The target, a 2Fe-2S ferredoxin from Comamonadaceae, has the sequence MSTHVSTQAEAIQCEADGFEFEAVPGRTLMQALKDTGFDIEASCEGCLVCATCHVVLAPEWYERLGPPAADEQALLDCLAVTSPTSRLSCQIVLASEMHGLSVEIPR

The starting design, a minibinder of 84 residues, has the sequence QKVRVRMEKYYNSPKPLSEKVERAARRNTLAIMRMALDMGFDELNIFEFVDFDKGIVELVFIFKRGGEEETLTQIINIKEALAQ

Co-folded model of the target and the binder:
Amino acid sequence: MSTHVSTQAEAIQCEADGFEFEAVPGRTLMQALKDTGFDIEASCEGCLVCATCHVVLAPEWYERLGPPAADEQALLDCLAVTSPTSRLSCQIVLASEMHGLSVEIPR
Amino acid sequence: QKVRVRMEKYYNSPKPLSEKVERAARRNTLAIMRMALDMGFDELNIFEFVDFDKGIVELVFIFKRGGEEETLTQIINIKEALAQ
Repeated sequence: MSTHVSTQAEAIQCEADGFEFEAVPGRTLMQALKDTGFDIEASCEGCLVCATCHVVLAPEWYERLGPPAADEQALLDCLAVTSPTSRLSCQIVLASEMHGLSVEIPR
Repeated sequence: QKVRVRMEKYYNSPKPLSEKVERAARRNTLAIMRMALDMGFDELNIFEFVDFDKGIVELVFIFKRGGEEETLTQIINIKEALAQ
């Protein structure tokens, strides 16, 4: 017998550049930043043809999420300035265990 | 040190707002967020009301710190934003 469960995805808390905001799991970090008011460029909409959604993860979050995949790394390698914990926010799909995710948006 | 930001959006129609107007609203919002951080507020609640009948986006910003509350309202004219 199937069970009917009425559930809502609970928002998680994220931080960027001194701002705390809520985000919905299942969306990308890029979308959450845009929805909050950050001026994140979305020219490729996550198609990995640009690196305009570049963010710098807090070290503990980089260790938890892991390094970028090869094609993401290739785009990051084209940037003039990056950090050891750089990622593209369009490649980070938010999940409930990412409560407290902390990033900085480069210039 | 940190500003807690909450954004709520209200539309009086199921129509989507064009990306051009959305970007104009985001630029205004980011400027206000930066001001809140620089001035030492700890909360910023943002209400975006899209009124297609009046052709405007109304942004209401409520800043809070230590029991103090300030309100700022900005109006974006949709036709003017599209004409950029």

The site on the target takes in strand residues Glu15 and Phe19 to Glu22, helix residues Lys34 to Thr36, and loop residues Asp17, Gly18 and Gly37 to Glu41. The binder meets it with its first strand and first helix. Every structure and outcome here is computed, and nothing has been measured. Each step swaps binder residues in the incumbent, the best design so far.

## Step 1: Glu8

Glutamate 8, on the first strand, has no steady target contact. With glutamate 8 to tyrosine, predicted binding stays about the same: true or false?

True. Tyr8 reaches the target's Val5, but this contact outside the main site seems to add little. The starting design remains the incumbent.

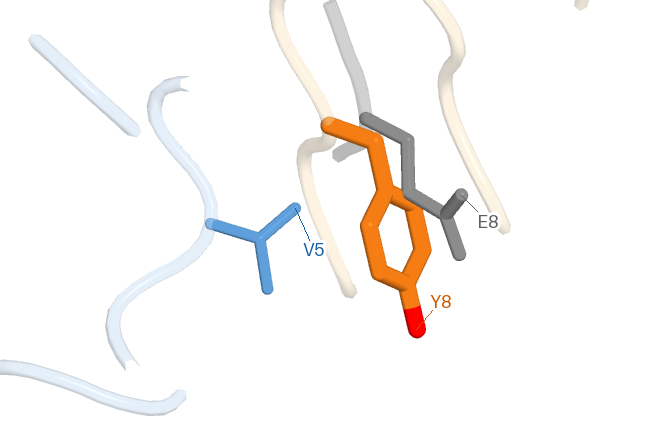
Glutamate 8 to tyrosine beside target Val5, with the old side chain gray, the new one orange and the target's residues blue. Each close-up shows one of several predicted models, with close polar atoms joined by dashes; only those that persist from model to model count as bonds in the text.

## Step 2: Arg6 and Lys9

On the same strand, Arg6 forms a salt bridge with target Glu22, and Lys9 grazes target Asp35. What happens to predicted binding with arginine 6 to glutamate and lysine 9 to asparagine?

It deteriorates, and the pair is dropped. Glu6 puts a negative charge near Glu22, and Asn9 has no steady contact. Repulsion on this acidic surface is a plausible cause, though neither swap is tested alone.

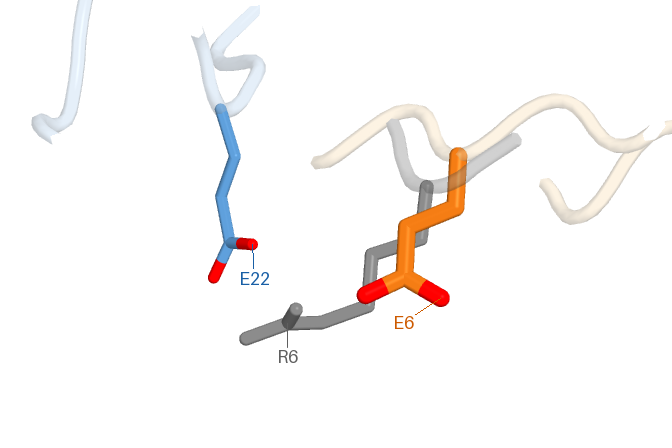
Arginine 6 to glutamate, with target Glu22.

## Step 3: Arg27 and Leu30

On the first helix, Arg27 forms a salt bridge with target Asp39, while Leu30 only brushes target Gly37, Phe38 and Asp39. How do arginine 27 to lysine and leucine 30 to tyrosine affect computed affinity?

It increases, and this variant becomes the incumbent. Lys27 has no steady contact, but Tyr30 rests against Phe38 and Asp39. Elsewhere, binder Arg34 gains contact with target Phe19, and binder Lys2 stops packing against target Glu15. The aromatic ring may cover the loop better than leucine does, but the credit belongs to the pair.

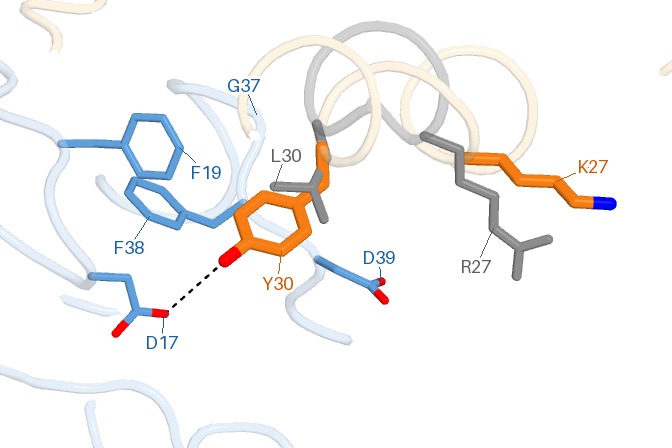
Leucine 30 to tyrosine and arginine 27 to lysine, with target Phe19, Gly37, Phe38 and Asp39.

## Step 4: Glu19 and Met33

In that helix, Glu19 skims target Ala42 and Ser43, and Met33 lies against target Phe19, Gly37 and Phe38. Are glutamate 19 to methionine and methionine 33 to valine together a predicted improvement or a regression?

A large regression, so the incumbent stays. The variant has no reliable placement on the target. Short, branched valine may fail to fill methionine's space by the two aromatic rings, although the swap at 19 could contribute.

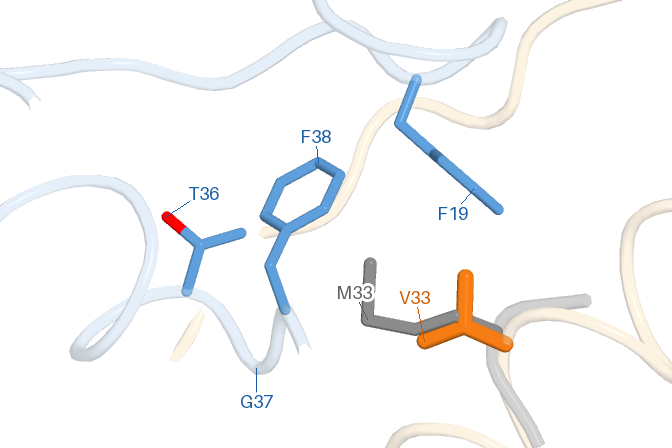
Methionine 33 to valine, laid onto the earlier design's pose, with target Phe19, Thr36, Gly37 and Phe38.

## Step 5: Tyr30 and Leu37

The helix's Tyr30 contacts target Phe38 and Asp39, and its Leu37 contacts target Phe19. Do tyrosine 30 to glutamine and leucine 37 to phenylalanine give a predicted gain in binding?

No, the result is neutral, and neither is kept. Gln30 retains only Asp39, while Phe37 touches both Gly18 and Phe19 of the target. Binder Arg23 picks up target Glu41, but binder Lys2 loses Gly18 and binder Arg34 loses Phe19. Gains and losses may cancel.

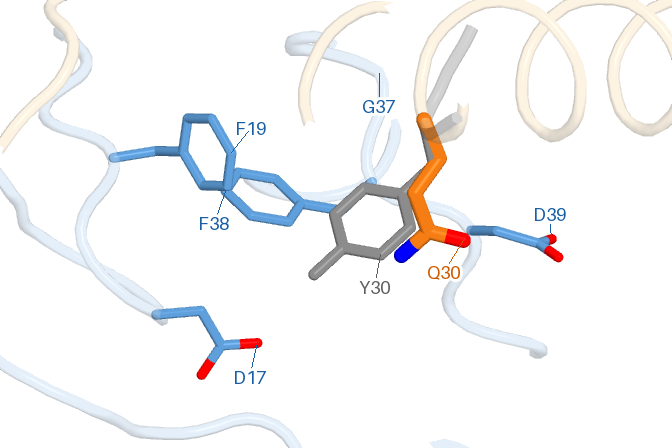
Tyrosine 30 to glutamine, with target Gly37, Phe38 and Asp39.

## Step 6: Met7

Met7, on the first strand, leans on target Thr36. Were the binder to carry methionine 7 to phenylalanine, how would it be expected to fare?

Likely on par with the incumbent, which stays. Phe7 makes the same contact, suggesting that either hydrophobic side chain serves.

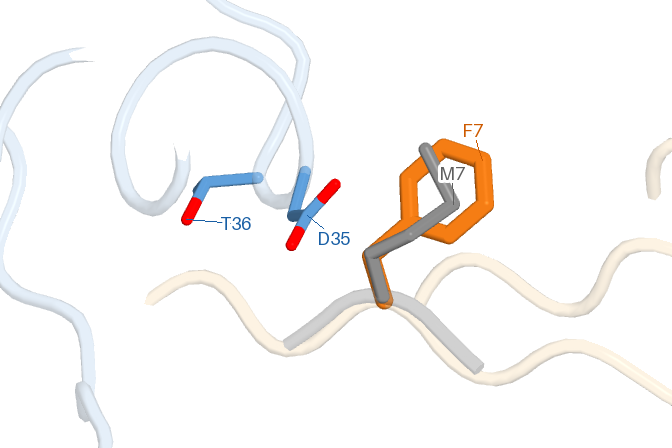
Methionine 7 to phenylalanine, with target Asp35 and Thr36.

## Step 7: Val3

The strand's Val3 makes backbone hydrogen bonds with target Gly18 and Glu20, and sits against target Phe19. Valine 3 to arginine leaves modelled binding about equal: true or false?

False. It is far worse, with no trustworthy bound structure, and the swap is discarded. Valine suits both a strand and an aromatic neighbor, whereas a long, charged side chain probably fits poorly here and disrupts the strand pairing.

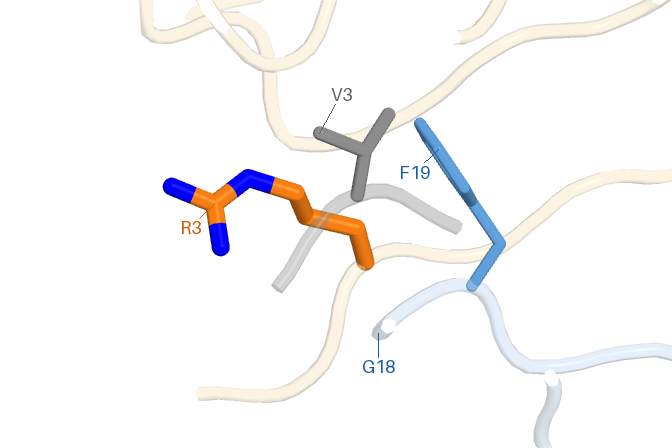
Valine 3 to arginine, with target Gly18 and Phe19.

## Step 8: Lys2 and Arg26

Lys2, in the loop before the strand, forms salt bridges with target Glu15 and Glu20 and touches Gly18. The helix's Arg26 lies against target Lys34, despite their like charges, and hydrogen bonds to the backbone of target Ile40. What do lysine 2 to leucine and arginine 26 to tyrosine do to predicted binding?

It deteriorates, and the incumbent holds. Leu2 touches Glu15, Gly18, Phe19 and Glu20 but cannot form salt bridges, and Tyr26 has no steady contact. The lost polar interactions probably outweigh any relief of repulsion.

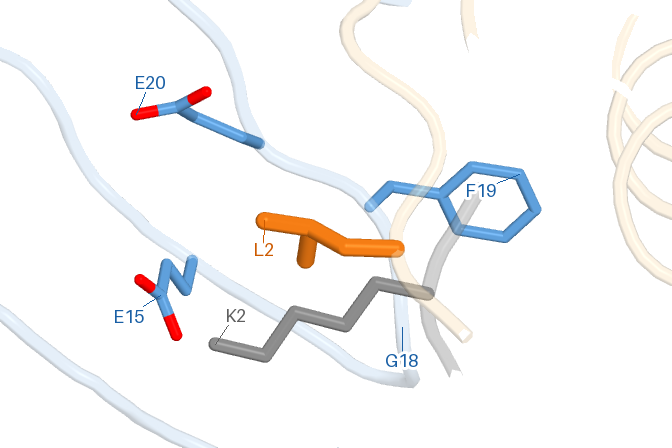
Lysine 2 to leucine, with target Glu15, Gly18, Phe19 and Glu20.

## Step 9: Phe63

Phe63, on the third strand, makes no steady contact with the target. What is the effect of phenylalanine 63 to methionine on computed affinity?

Affinity is predicted to increase, and the variant becomes the incumbent. Met63 has no steady target contact either, though binder Arg23 now meets target Glu41. A shift within the binder's fold is possible, but the contacts do not explain the gain.

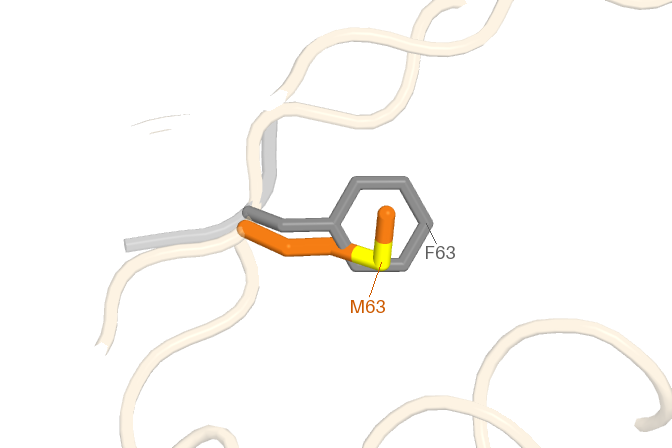
Phenylalanine 63 to methionine, with no target residue close enough to be drawn.

## Step 10: Arg6

The strand's Arg6 still forms its salt bridge with target Glu22. Is arginine 6 to histidine a predicted improvement or a regression?

Neither: it performs on par and is not kept. His6 has no steady contact, so the bridge appears dispensable. The loss in step 2 may therefore come from the added negative charge, the swap at 9, or both.

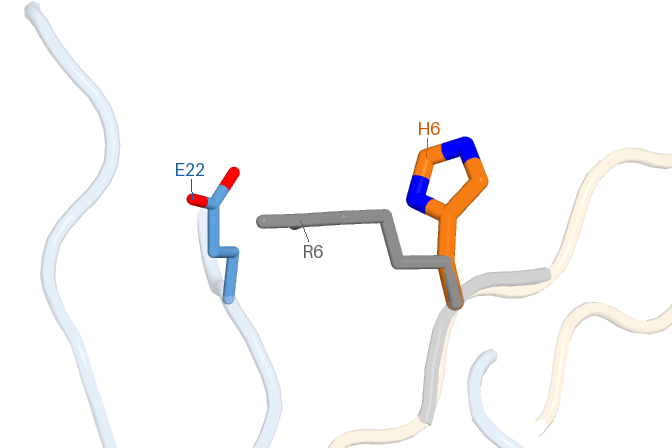
Arginine 6 to histidine, with target Glu22.

## Step 11: Val3 and Val5

Both strand valines touch target Phe19 and pair with the target's backbone, Val3 at Gly18 and Glu20, Val5 at Glu20. Val5 also contacts target Thr36. Should valine 3 to isoleucine with valine 5 to asparagine be expected to gain binding?

No, the predicted loss is large, and the incumbent stays. No dependable pose emerges. Asparagine is polar and less suited to strands, making it the likelier cause, but position 3 may also lack room for anything larger than valine.

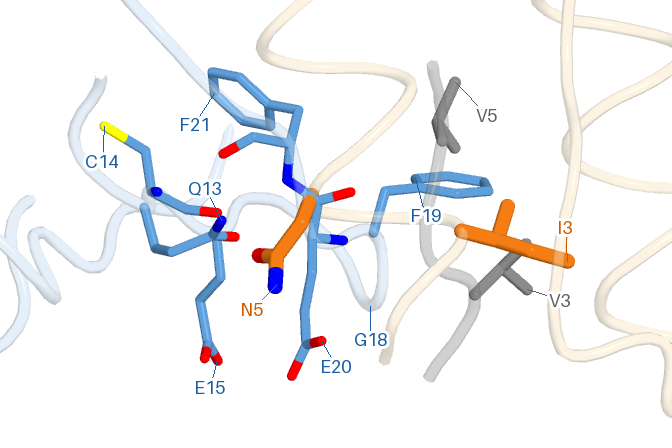
Valine 5 to asparagine and valine 3 to isoleucine, laid onto the earlier design's pose, with target Gly18, Phe19, Glu20 and Phe21.

## Step 12: Lys27 and Thr29

On the helix, Lys27 grazes target Asp39 and Thr29 sits against target Gly37. How would a binder with lysine 27 to arginine and threonine 29 to glutamine be predicted to fare?

Far worse than the incumbent, which remains. Arg27 does not recover its original salt bridge. Gln29 keeps Gly37 and adds a hydrogen bond to the backbone of target Thr36. However, binder Met7 loses Thr36, binder Arg23 loses target Glu41, and binder Arg26 no longer has its charge near target Lys34. A longer side chain at 29 may displace the helix, though this pair cannot establish that.

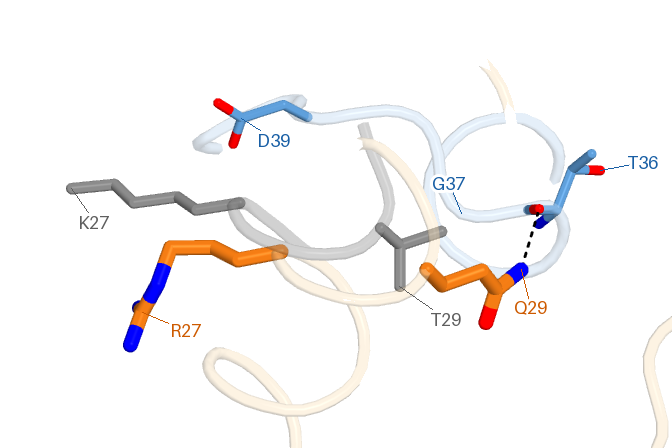
Threonine 29 to glutamine and lysine 27 to arginine, with target Thr36, Gly37 and Asp39.

## Step 13: Arg26 and Met33

The helix's Arg26 contacts target Lys34 and the backbone of target Ile40, while Met33 meets target Phe19, Gly37 and Phe38. With arginine 26 to methionine and methionine 33 to tryptophan, predicted binding is about equal: true or false?

False. It is much worse, no convincing complex forms in the prediction, and both swaps are dropped. Methionine cannot donate arginine's hydrogen bond, and tryptophan may be too bulky. With step 4, this hints that position 33 needs methionine's size and flexibility, though neither step isolates it.

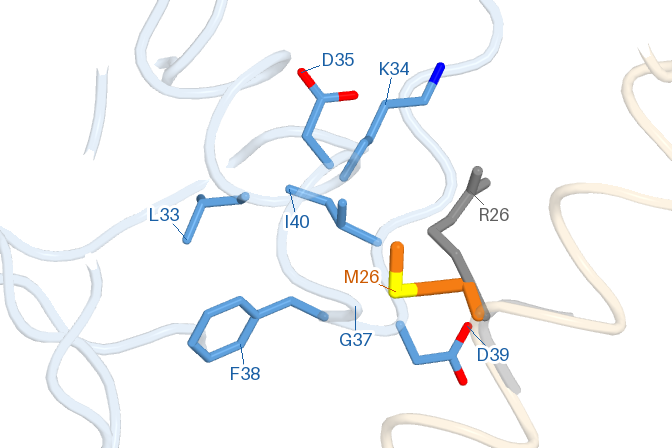
Arginine 26 to methionine, laid onto the earlier design's pose, with target Lys34, Gly37, Asp39 and Ile40.

## Step 14: Lys2

In this incumbent, the loop's Lys2 forms a salt bridge with target Glu15 and touches target Gly18 and Glu20. What happens to modelled binding with lysine 2 to leucine alone?

It deteriorates, so lysine stays. Leu2 keeps Gly18 and Glu20 but loses the bridge. Positive charge seems to matter between these glutamates, which could explain at least part of step 8.

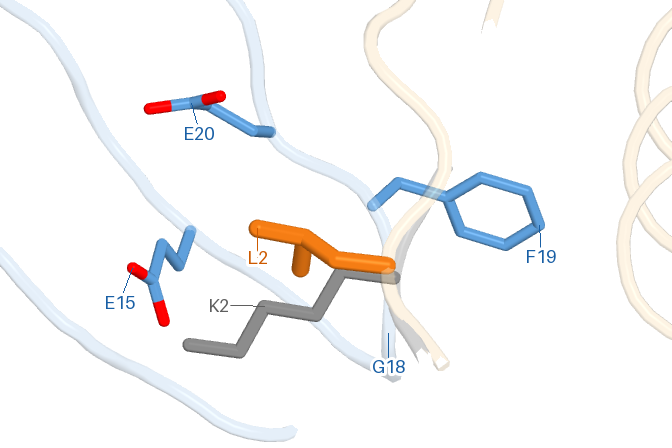
Lysine 2 to leucine, with target Glu15, Gly18, Phe19 and Glu20.

## Step 15: Gln1

Gln1, at the binder's tip, only brushes target Gly18. How does glutamine 1 to histidine affect predicted affinity?

There is no discernible effect, and the incumbent stands. His1 makes the same faint contact, probably too marginal to matter.

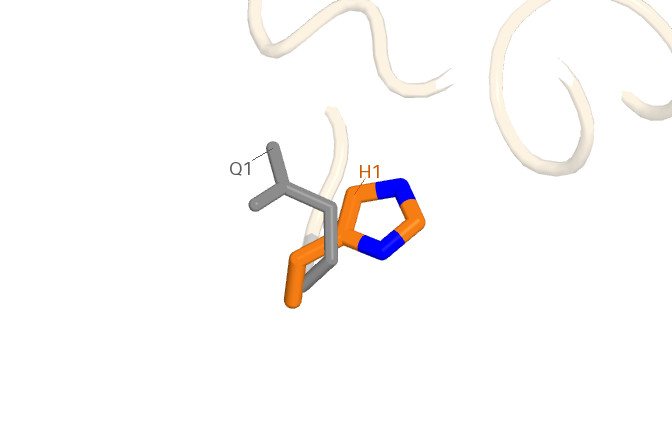
Glutamine 1 to histidine, with no target residue close enough to be drawn.

## Step 16: Lys9 and Thr29

The strand's Lys9 now forms a salt bridge with target Asp35, and the helix's Thr29 rests on target Gly37. Do lysine 9 to arginine and threonine 29 to leucine amount to a predicted improvement or a regression?

A regression, and neither is kept. Arg9 only grazes Asp35, while Leu29 still touches Gly37. Binder Arg26 gains a hydrogen bond to the backbone of Asp35, but binder Met7, Arg23 and Arg26 lose the same interactions as in step 12. That recurrence suggests crowding at 29, although the lost salt bridge may also count.

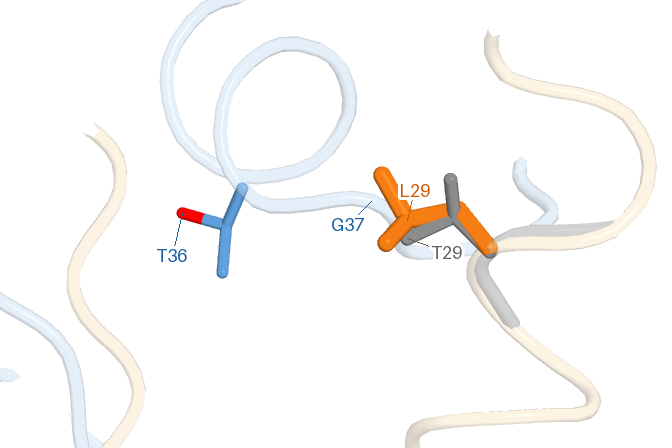
Threonine 29 to leucine, with target Thr36 and Gly37.

## The resulting design

The best design comes from step 9 and carries arginine 27 to lysine, leucine 30 to tyrosine and phenylalanine 63 to methionine. It is predicted to bind far better than the start, with a confidently modelled interface.

Its sequence is QKVRVRMEKYYNSPKPLSEKVERAARKNTYAIMRMALDMGFDELNIFEFVDFDKGIVELVFIMKRGGEEETLTQIINIKEALAQ

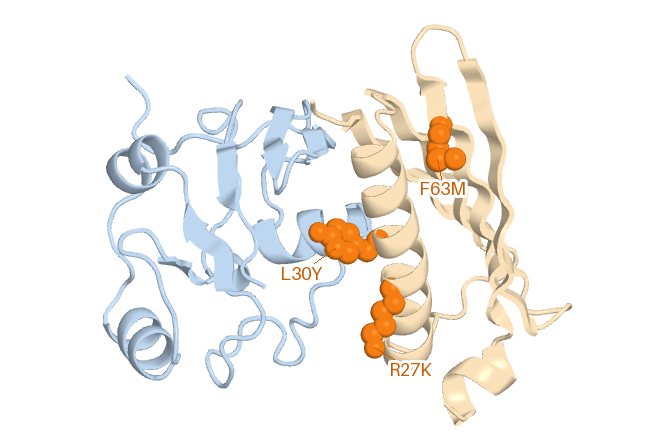
The whole final complex, with the target pale blue, the binder pale orange and the side chains that differ from the start as orange spheres.

## What this target wants

The predictions favor a binder strand that pairs with target Gly18 and Glu20, with compact hydrophobic valines at 3 and 5 against target Phe19. The helix covers the same patch, with flexible Met33 against target Phe19, Gly37 and Phe38, a hydrophobic residue at 37 and small Thr29 by Gly37. Tyr30 with Lys27 is favored as a pair, and Met63 helps without a steady target contact.

Around this center, the predictions favor Lys2 by target Glu15. Lys9 by target Asp35 and Arg26 by the backbone of target Ile40 also look worth keeping, though they are only ever changed in pairs. Positions 1, 7 and 8 tolerate the swaps tried, and 6 accepts histidine.

The clearest things to avoid are arginine at 3 and leucine at 2. Paired swaps also caution against a polar residue at 5, an acid at 6, a larger side chain at 29 and a much smaller or bulkier one at 33.